The target was a CooT family nickel-binding protein from a Candidatus Bathyarchaeota archaeon: MCLLKVYVEEDAGRRLVARDIVFISKEGESIKLKGIEFEEKTLMNVDVFSIDALNSVLILKKRNES

The starting antibody Fv, with heavy (H:) and light (L:) chains each numbered sequentially, was: VH: QVQLVQSGAEVKKPGSSVKVSCKASGGSFSGYYIAISWVRQAPGQGLEWMGGILPRYGTTNYAQKFQGRVTITADESTSTAYMELSSLRSEDTAVYYCARYNIKTDTDVWGQGTTVTVSS VL: DIQMTQSPSSVSTSVGDRVTITCRASQDIDNNLAWYQQKPGKAPKLLIYDASKLQSGVPSRFSGSGSGTDFTLTISTLQPEDFATYYCQQLKSRSRTFGGGTKVDIK

Predicted starting complex, target first:
């Protein structure tokens, strides 16, 4: 079973924002992350940038960067 | 349809322990999205989350109030979860519920509740 | 642990009335809030998850709103079967704390 590490891409590189994630859903402009520790995290104004299935990595990017 | 059947009512003395079981019928606790929670309710009072387990991963979490007194376990092969509360006090008199939650589908199933009475 | 303050603690009301129940979290919980209904002698029943999404089989007279710290459950036209106690629960932190409950009684 692959548990996802989730990063947000930033100017200085990518920052780890969640790990041990088993379920992800997109709702409008938000992404909800559900893990194995009884926690739920909702990230606002982000889009999926890339998914690396072999390494279990999800990269998100903020929508409104200016 | 999944049903949760809990063990029967218990009368306990202060200082003892109680272990309540919760067995799935018509389904199982096997699966990558299944969480089992224990919630209690003292007479005339509100709901109180005690803790839970995701059986596939073995990960447990306990509310701070119960840390050190509660132990939650699960056996996937028998589709049974357990909650053990030690060092019982009269204020632990309550109905204890188990609940199965699917974190992918956001659906829940609750057991019938187990009354635990702590009296001298 | 995140504290959930639910109000009012009780309300006396009549069939057909609009009922509004609020929950306030001690810190930001995004939309990670559930509402439950509990009738006497029975286990709770999930009504709303993710603050506003109705569980399957829940009548459309129930609605939820809010995000962050302030949340509302509304029953637009109260029916006889809606007399019950309602609880919110935060799902963001590992402790998954319930609010204190709101008893909806017949006037």
């Amino acid at each position: 079973m692959c548990l996802l590490k989730v990063y947000v891409e930033e100017d200085a590189g990518r920052r780890l924002v969640a790990r041990d994630i088993v379920f992800i859903s997109k709702e409008g402009e938000s992404i909800k992350l559900k893990g194995i520790e009884f926690e739920e995290k909702t990230l606002m104004n982000v889009d999926v940038f890339s998914i690396d299935a072999l390494n279990s990595v999800l990269i998100l990017k903020k929508r409104n960067e200016s | 349809q999944v049903q949760l059947v809990q063990s029967g009512a218990e009368v306990k003395k202060p200082g003892s322990s109680v272990k309540v079981s919760c067995k799935a019928s018509g389904g199982s606790f096997s699966g990558y999205y299944i969480a089992i929670s224990w919630v209690r309710q003292a007479p005339g009072q509100g709901l109180e989350w005690m803790g839970g387990i995701l059986p596939r991963y073995g990960t447990t979490n306990y509310a701070q109030k119960f840390q050190g007194r509660v132990t939650i376990t699960a056996d996937e092969s028998t589709s049974t979860a357990y909650m053990e509360l030690s060092s019982l006090r009269s204020e632990d008199t309550a109905v204890y519920y188990c609940a199965r939650y699917n974190i992918k589908t956001d659906t829940d199933v609750w057991g019938q509740g187990t009354t635990v009475t702590v009296s001298s | 642990d995140i504290q959930m303050t639910q109000s009012p603690s009780s309300v006396s009301t009549s069939v057909g009335d609009r009922v509004t129940i609020t929950c306030r979290a001690s810190q930001d919980i995004d939309n990670n809030l559930a509402w439950y209904q509990q009738k006497p002698g029975k286990a709770p029943k999930l009504l709303i998850y993710d603050a506003s999404k109705l569980q399957s089989g829940v009548p459309s007279r129930f609605s939820g709103s809010g995000s962050g710290t302030d949340f509302t459950l509304t029953i637009s036209t109260l029916q006889p079967e809606d007399f019950a106690t309602y609880y919110c629960q935060q799902l963001k932190s590992r402790s998954r704390t319930f609010g204190g409950g709101t008893k909806v009684d017949i006037k």

All structures and binding outcomes here were computed, not measured.

The first variant changed H:threonine 59 to tyrosine, L:asparagine 32 to aspartate and L:lysine 53 to arginine. H:Thr59 had hydrogen-bonded to the target's Ile36 backbone and L:Asn32 to its Lys32, Thr42 and Glu40 backbone, while L:Lys53 paired with its Glu27. The variant was predicted to associate far less readily than the starting design, which remained the incumbent, the best so far and the base for further substitutions. No reliable pose emerged, though aspartate near target Glu40 may have been repelled.

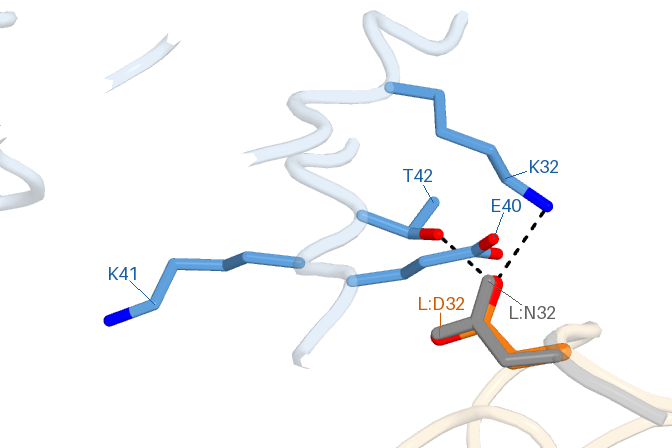
L:Asparagine 32 to aspartate, with the old side chain gray, the new one orange and target Lys32, Glu40, Lys41 and Thr42 blue. In every panel, a dashed line is a polar contact in that particular model; the discussion ignores those that don't recur across predictions.

Next came H:isoleucine 103 to leucine and L:leucine 91 to phenylalanine. H:Ile103 had held target Lys34 through packing and a backbone hydrogen bond, and L:Leu91 had bonded backbone to backbone with target Glu40. The pair was predicted to be about neutral for binding and was not kept. H:Leu103 reproduced both contacts, as might be expected of an isomer, while L:Phe91 traded its hydrogen bond for packing against Glu40.

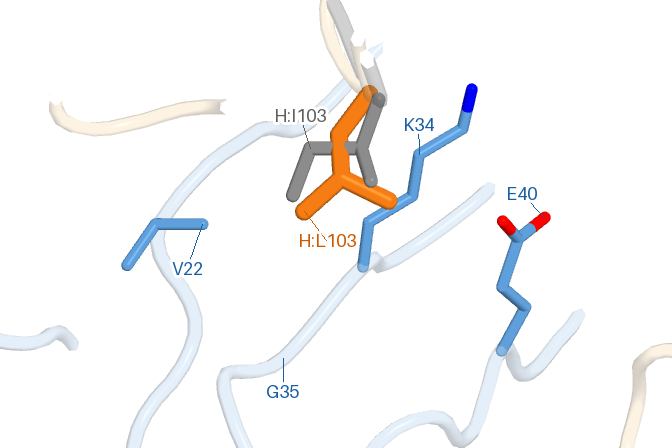
H:Isoleucine 103 to leucine, beside target Val22, Lys34, Gly35 and Glu40.

H:Leucine 54 to valine, H:tyrosine 57 to tryptophan and H:lysine 104 to isoleucine altered residues resting on the target's Ile36 and Phe38, Val22 and Ile36, and Phe23, respectively. Together they strongly disfavored predicted binding. H:Ile104 still met Phe23, but H:Val54 lost Ile36 and H:Trp57 exchanged Val22 for Met1. H:Tyr32 and H:Trp49 also lost their packing, suggesting a poorer fit to this hydrophobic surface.

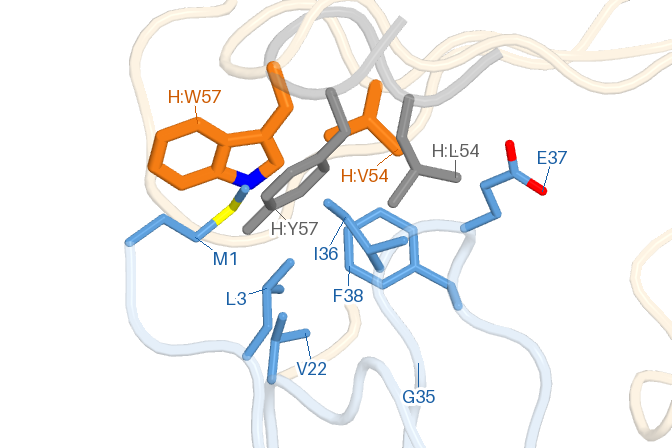
H:Tyrosine 57 to tryptophan and H:leucine 54 to valine, near target Met1, Val22, Ile36 and Phe38.

Another variant combined H:asparagine 61 to phenylalanine, H:aspartate 106 to glutamate and L:asparagine 32 to glutamine. H:Asn61 had contacted target Glu37 and Phe38, H:Asp106 had formed a salt bridge with target Lys34, and L:Asn32 had bonded to target Lys32, Glu40 and Thr42. Computed binding came out far weaker than for the incumbent. There was no dependable pose, but larger side chains may have disrupted these closely spaced polar contacts.

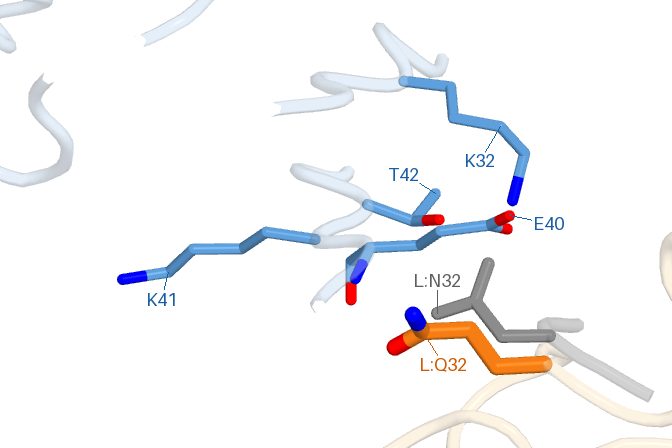
L:Asparagine 32 to glutamine, overlaid on the incumbent's pose with target Lys32, Glu40, Lys41 and Thr42.

In CDR-L3, L:leucine 91 to lysine was paired with L:serine 93 to aspartate. The leucine had shared a backbone hydrogen bond with target Glu40, and the serine had grazed target Phe38 and Glu39. Engineered into the incumbent, the pair tightened predicted binding, and this variant became the new incumbent. The contacts were unchanged and did not explain the gain, although a positive charge near Glu40 may have helped.

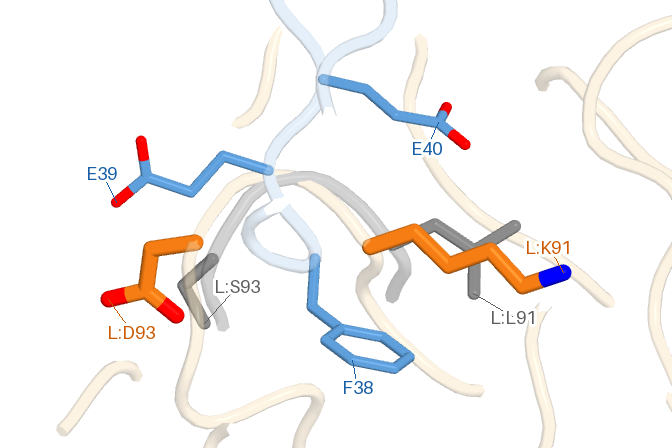
L:Leucine 91 to lysine and L:serine 93 to aspartate, beside target Phe38, Glu39 and Glu40.

H:Tyrosine 32 to valine and H:glycine 52 to methionine followed. The tyrosine had rested against target Met1, and the glycine had lain at the edge of target Phe38. In models of the complex, this variant bound far less favorably than the incumbent. Its placement was uncertain, but methionine may have taken space that Phe38 needed.

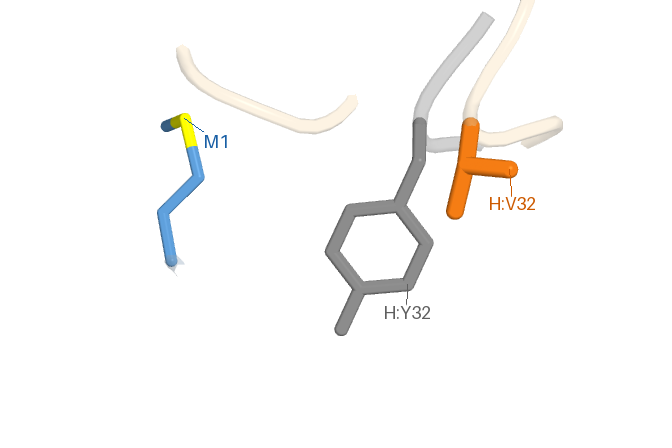
H:Tyrosine 32 to valine, beside target Met1.

The next substitutions were H:isoleucine 103 to arginine, H:aspartate 106 to tyrosine and L:aspartate 50 to valine. Both heavy-chain residues had engaged target Lys34, and L:Asp50 had paired with target Lys32. The variant was predicted to associate much less readily than the incumbent. It adopted a different pose, with H:Arg103 on the target's Val22, Ile36 and Phe38, H:Tyr106 on its Phe38 and Glu40, and L:Val50 on its Glu39 and Glu40. Losing both salt bridges plausibly destabilized the original arrangement.

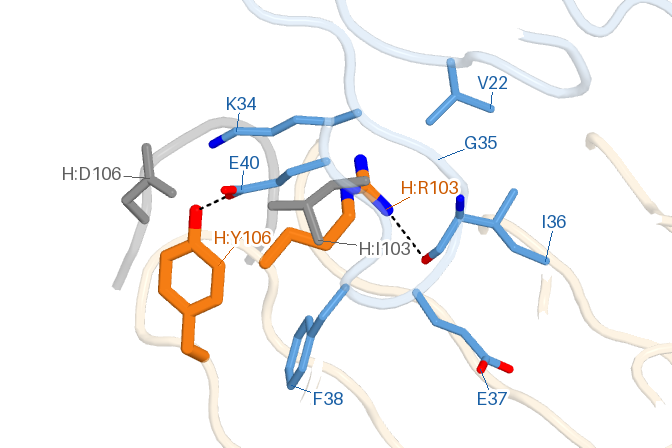
H:Isoleucine 103 to arginine and H:aspartate 106 to tyrosine, with target Val22, Lys34, Ile36, Phe38 and Glu40.

H:Serine 37 to aspartate, H:aspartate 106 to serine and L:lysine 91 to arginine replaced residues that, respectively, brushed the target's Phe38, paired with its Lys34 and bonded to its Glu40 backbone. Applied to this binder, they were predicted to be highly detrimental. H:Asp37 made no lasting contact, H:Ser106 offered Lys34 only a hydrogen bond, and L:Arg91 lost the backbone bond. Other contacts with target Glu37, Phe38 and Glu39 disappeared, suggesting that this whole stretch had loosened.

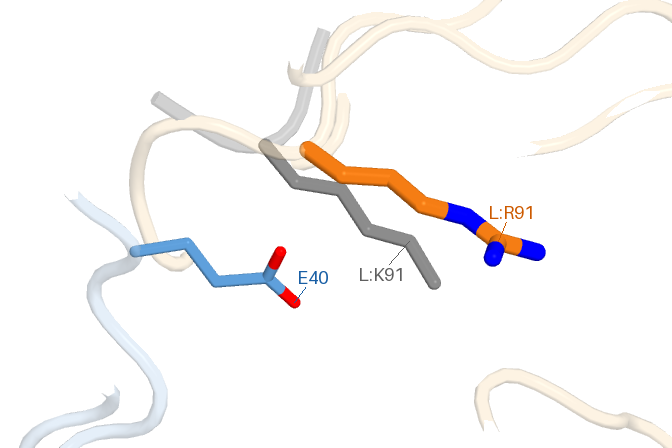
L:Lysine 91 to arginine, beside target Glu40.

H:Alanine 35 to phenylalanine came with H:asparagine 61 to aspartate and L:asparagine 31 to leucine. Both heavy-chain residues had touched target Phe38, H:Asn61 also bonding to the Glu37 backbone, while L:Asn31 had bonded to target Lys32 and Thr42. With these substitutions, predicted binding came out much weaker. No convincing pose was found, leaving crowding of Phe38 and repulsion from Glu37 as possibilities only.

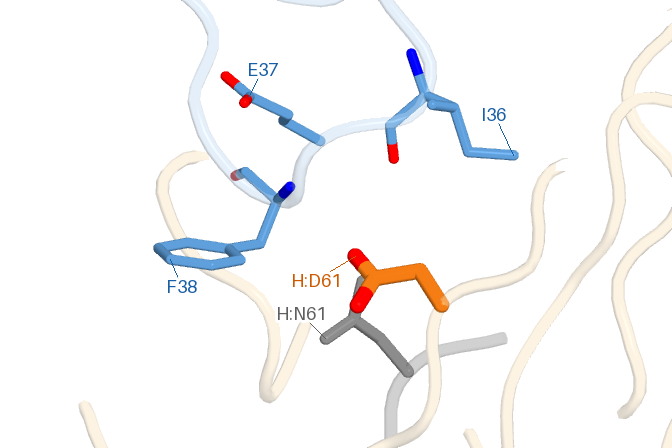
H:Asparagine 61 to aspartate, near target Ile36, Glu37 and Phe38.

The following variant carried L:aspartate 30 to glutamate and L:aspartate 50 to phenylalanine. L:Asp30 had contacted target Thr42, and L:Asp50 had paired with target Lys32 while close to the target's Glu27 and Glu40. The substitutions roughly preserved predicted binding, and the incumbent stayed. L:Glu30 retained Thr42, L:Phe50 lay against target Glu27, Lys32 and Lys34, and L:Arg94 gained a backbone bond to target Phe38. New packing and reduced repulsion may have offset the lost salt bridge.

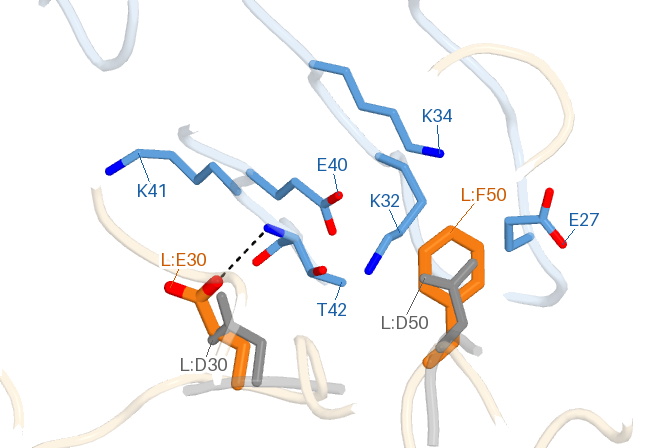
L:Aspartate 50 to phenylalanine and L:aspartate 30 to glutamate, with target Glu27, Lys32, Lys34 and Thr42.

H:Aspartate 106 to valine and L:lysine 53 to asparagine changed the salt-bridge partners of target Lys34 and Glu27. In the modelled complex, the variant bound far less favorably than the incumbent. Neither new residue held a steady contact, and H:Trp49, H:Thr59 and H:Ile103 each lost an interaction. One or both charge pairs probably helped seat the wider interface.

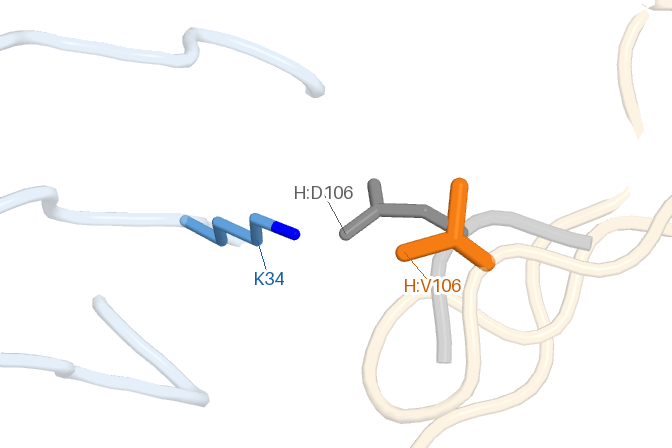
H:Aspartate 106 to valine, beside target Lys34.

H:Tyrosine 57 to arginine was then combined with H:aspartate 106 to glutamate. The tyrosine had covered target Met1, Leu3, Val22 and Ile36, and the aspartate had paired with target Lys34. This variant was predicted to associate far less readily. H:Glu106 kept the salt bridge, but H:Arg57 lost Met1 and Leu3, and L:Arg94 stopped packing against target Glu39. The missing ring, the longer acid or both may have been responsible.

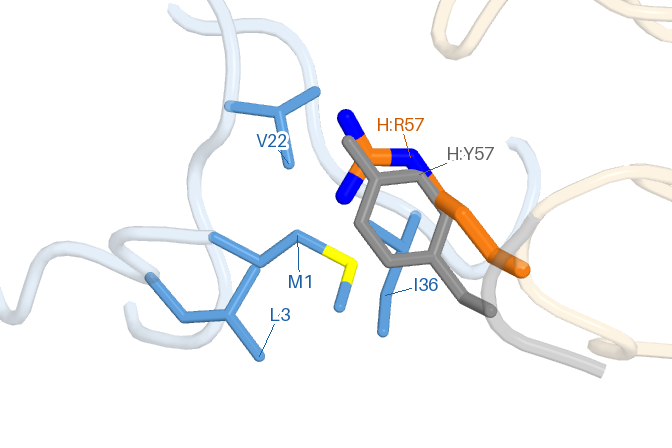
H:Tyrosine 57 to arginine, among target Met1, Leu3, Val22 and Ile36.

In CDR-H2, H:glycine 52 to alanine, H:tyrosine 57 to asparagine and H:threonine 59 to aspartate came together. The glycine had skimmed the target's Phe38, the tyrosine had covered its Met1, Leu3, Val22 and Ile36, and the threonine had held Ile36. The set was predicted to be very detrimental to binding. No trustworthy pose resulted, but asparagine and aspartate seemed poor partners for a nonpolar patch.

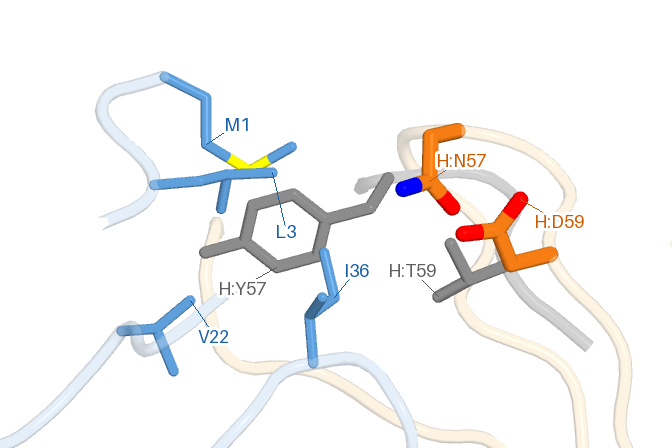
H:Tyrosine 57 to asparagine and H:threonine 59 to aspartate, near target Met1, Leu3, Val22 and Ile36.

Next were H:asparagine 102 to aspartate, H:isoleucine 103 to leucine and L:aspartate 30 to valine. H:Asn102 had lacked any persistent contact, H:Ile103 had held target Lys34, and L:Asp30 had touched target Thr42 and bonded to its backbone. Within the binding region, these substitutions favored predicted binding, and all three passed into the incumbent. H:Asp102 still had no steady partner, H:Leu103 kept Lys34, and L:Val30 packed against target Thr42 and Met44, while H:Asn61 lost its bond to the target's Glu37 backbone. The added nonpolar contact may have helped, but its contribution was not isolated.

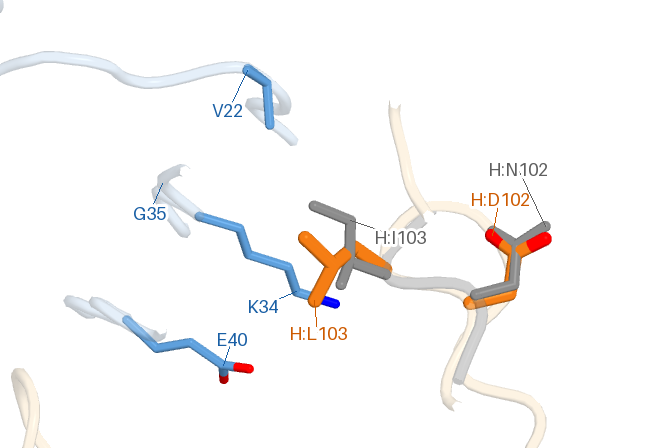
H:Isoleucine 103 to leucine and H:asparagine 102 to aspartate, with target Val22, Lys34, Gly35 and Glu40.

H:Glycine 52 to glutamine and H:leucine 103 to arginine altered residues that bordered target Phe38 and held target Lys34, respectively. Computed binding came out far weaker than for the incumbent. The pose was unresolved, but glutamine may have crowded Phe38, and arginine would have brought like charge toward Lys34.

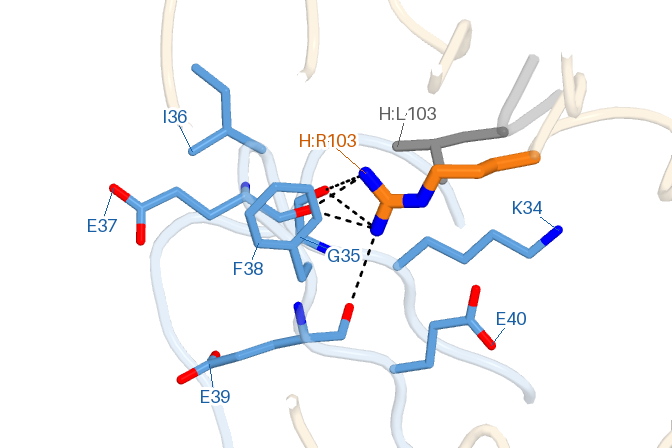
H:Leucine 103 to arginine, along target Lys34 through Glu40.

Another variant joined H:tyrosine 57 to leucine, H:threonine 59 to tyrosine and H:aspartate 106 to tyrosine. H:Tyr57 had touched the target's Met1, Val22 and Ile36, H:Thr59 its Ile36 and Glu37, and H:Asp106 its Lys34. Built into the incumbent, these greatly loosened predicted binding. H:Leu57 scarcely reached the target, H:Tyr59 lay on target Leu3 and Ile36 without the backbone bond, and H:Tyr106 hydrogen-bonded to target Glu27 and Lys34. Although H:Asn61 regained Glu37, the new contacts apparently could not replace those lost.

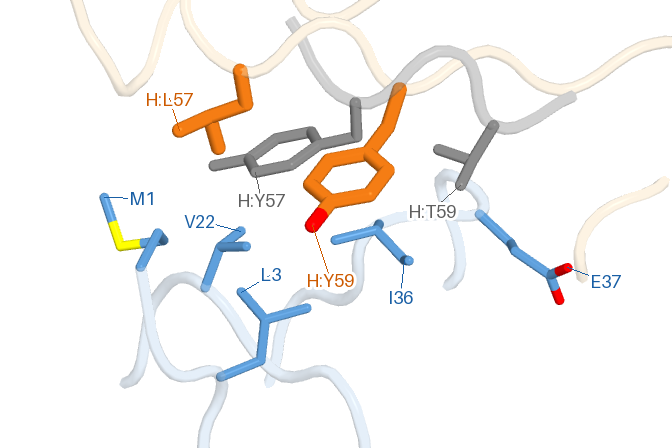
H:Threonine 59 to tyrosine and H:tyrosine 57 to leucine, near target Met1, Leu3, Val22 and Ile36.

H:Tyrosine 57 to isoleucine and H:threonine 59 to leucine were tried with L:arginine 94 to tyrosine. The heavy-chain pair had covered the patch around target Ile36, while L:Arg94 had lain across target Glu37 and Glu39, forming a salt bridge with the former. The modelled variant bound much less favorably. It could not be placed reliably, though losing threonine's hydroxyl and arginine's charge may have contributed.

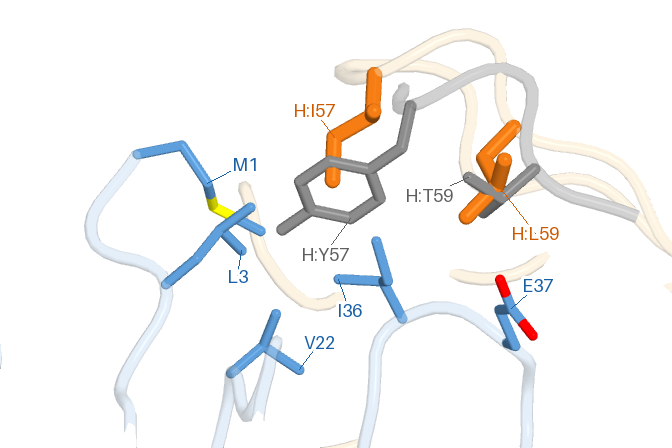
H:Tyrosine 57 to isoleucine and H:threonine 59 to leucine, near target Met1, Val22, Ile36 and Glu37.

H:Tyrosine 32 to phenylalanine, H:isoleucine 36 to valine and H:leucine 103 to serine followed. The first two residues had only brushed target Val22 and Phe38, respectively, whereas the leucine had rested on target Lys34. The variant was predicted to associate far less readily than the incumbent. No clear pose emerged, but serine may have been too small to cover the lysine's aliphatic stem.

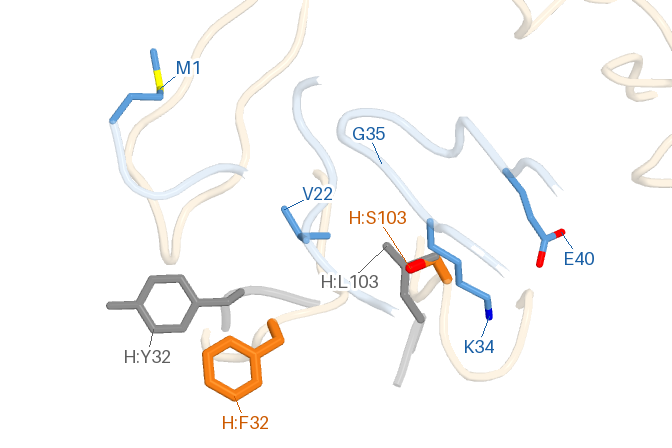
H:Leucine 103 to serine and H:tyrosine 32 to phenylalanine, with target Met1, Val22 and Lys34.

The best design overall carried H:Asp102, H:Leu103, L:Val30, L:Lys91 and L:Asp93. It was predicted to bind better than the start, with moderate confidence in its interface, and its sequence was: VH: QVQLVQSGAEVKKPGSSVKVSCKASGGSFSGYYIAISWVRQAPGQGLEWMGGILPRYGTTNYAQKFQGRVTITADESTSTAYMELSSLRSEDTAVYYCARYDLKTDTDVWGQGTTVTVSS VL: DIQMTQSPSSVSTSVGDRVTITCRASQDIVNNLAWYQQKPGKAPKLLIYDASKLQSGVPSRFSGSGSGTDFTLTISTLQPEDFATYYCQQKKDRSRTFGGGTKVDIK

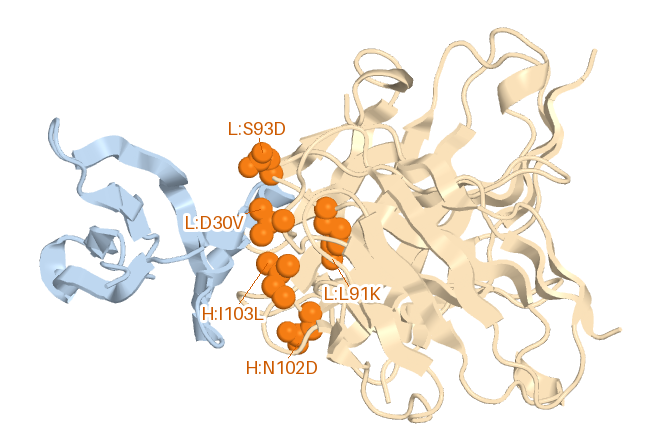
The final complex, with the target pale blue, the binder pale orange and side chains differing from the start as orange spheres.

The predictions favored a close nonpolar fit around target Val22, Ile36 and Phe38. H:Tyr57 and H:Leu54 supplied packing, H:Thr59 added a hydrogen bond to the backbone, and H:Ala35, H:Trp49, H:Asn61 and L:Arg96 surrounded Phe38, with H:Gly52 apparently leaving it room. Around this patch they favored complementary charges: H:Asp106 for target Lys34, L:Lys53 for target Glu27, L:Arg94 for target Glu37, and L:Lys91 and L:Arg96 for target Glu40. Leucine or isoleucine suited H:103, and the short amides L:Asn31 and L:Asn32 suited the region of target Lys32 and Thr42. L:30 and L:50 tolerated both acidic and hydrophobic side chains.

The predictions disfavored every variant that added a side chain at H:52, made H:103 polar or charged, or replaced H:Tyr57, H:Thr59, H:Asn61, H:Asp106 or L:Asn32. Because substitutions always came in groups, each of these preferences remained an inference.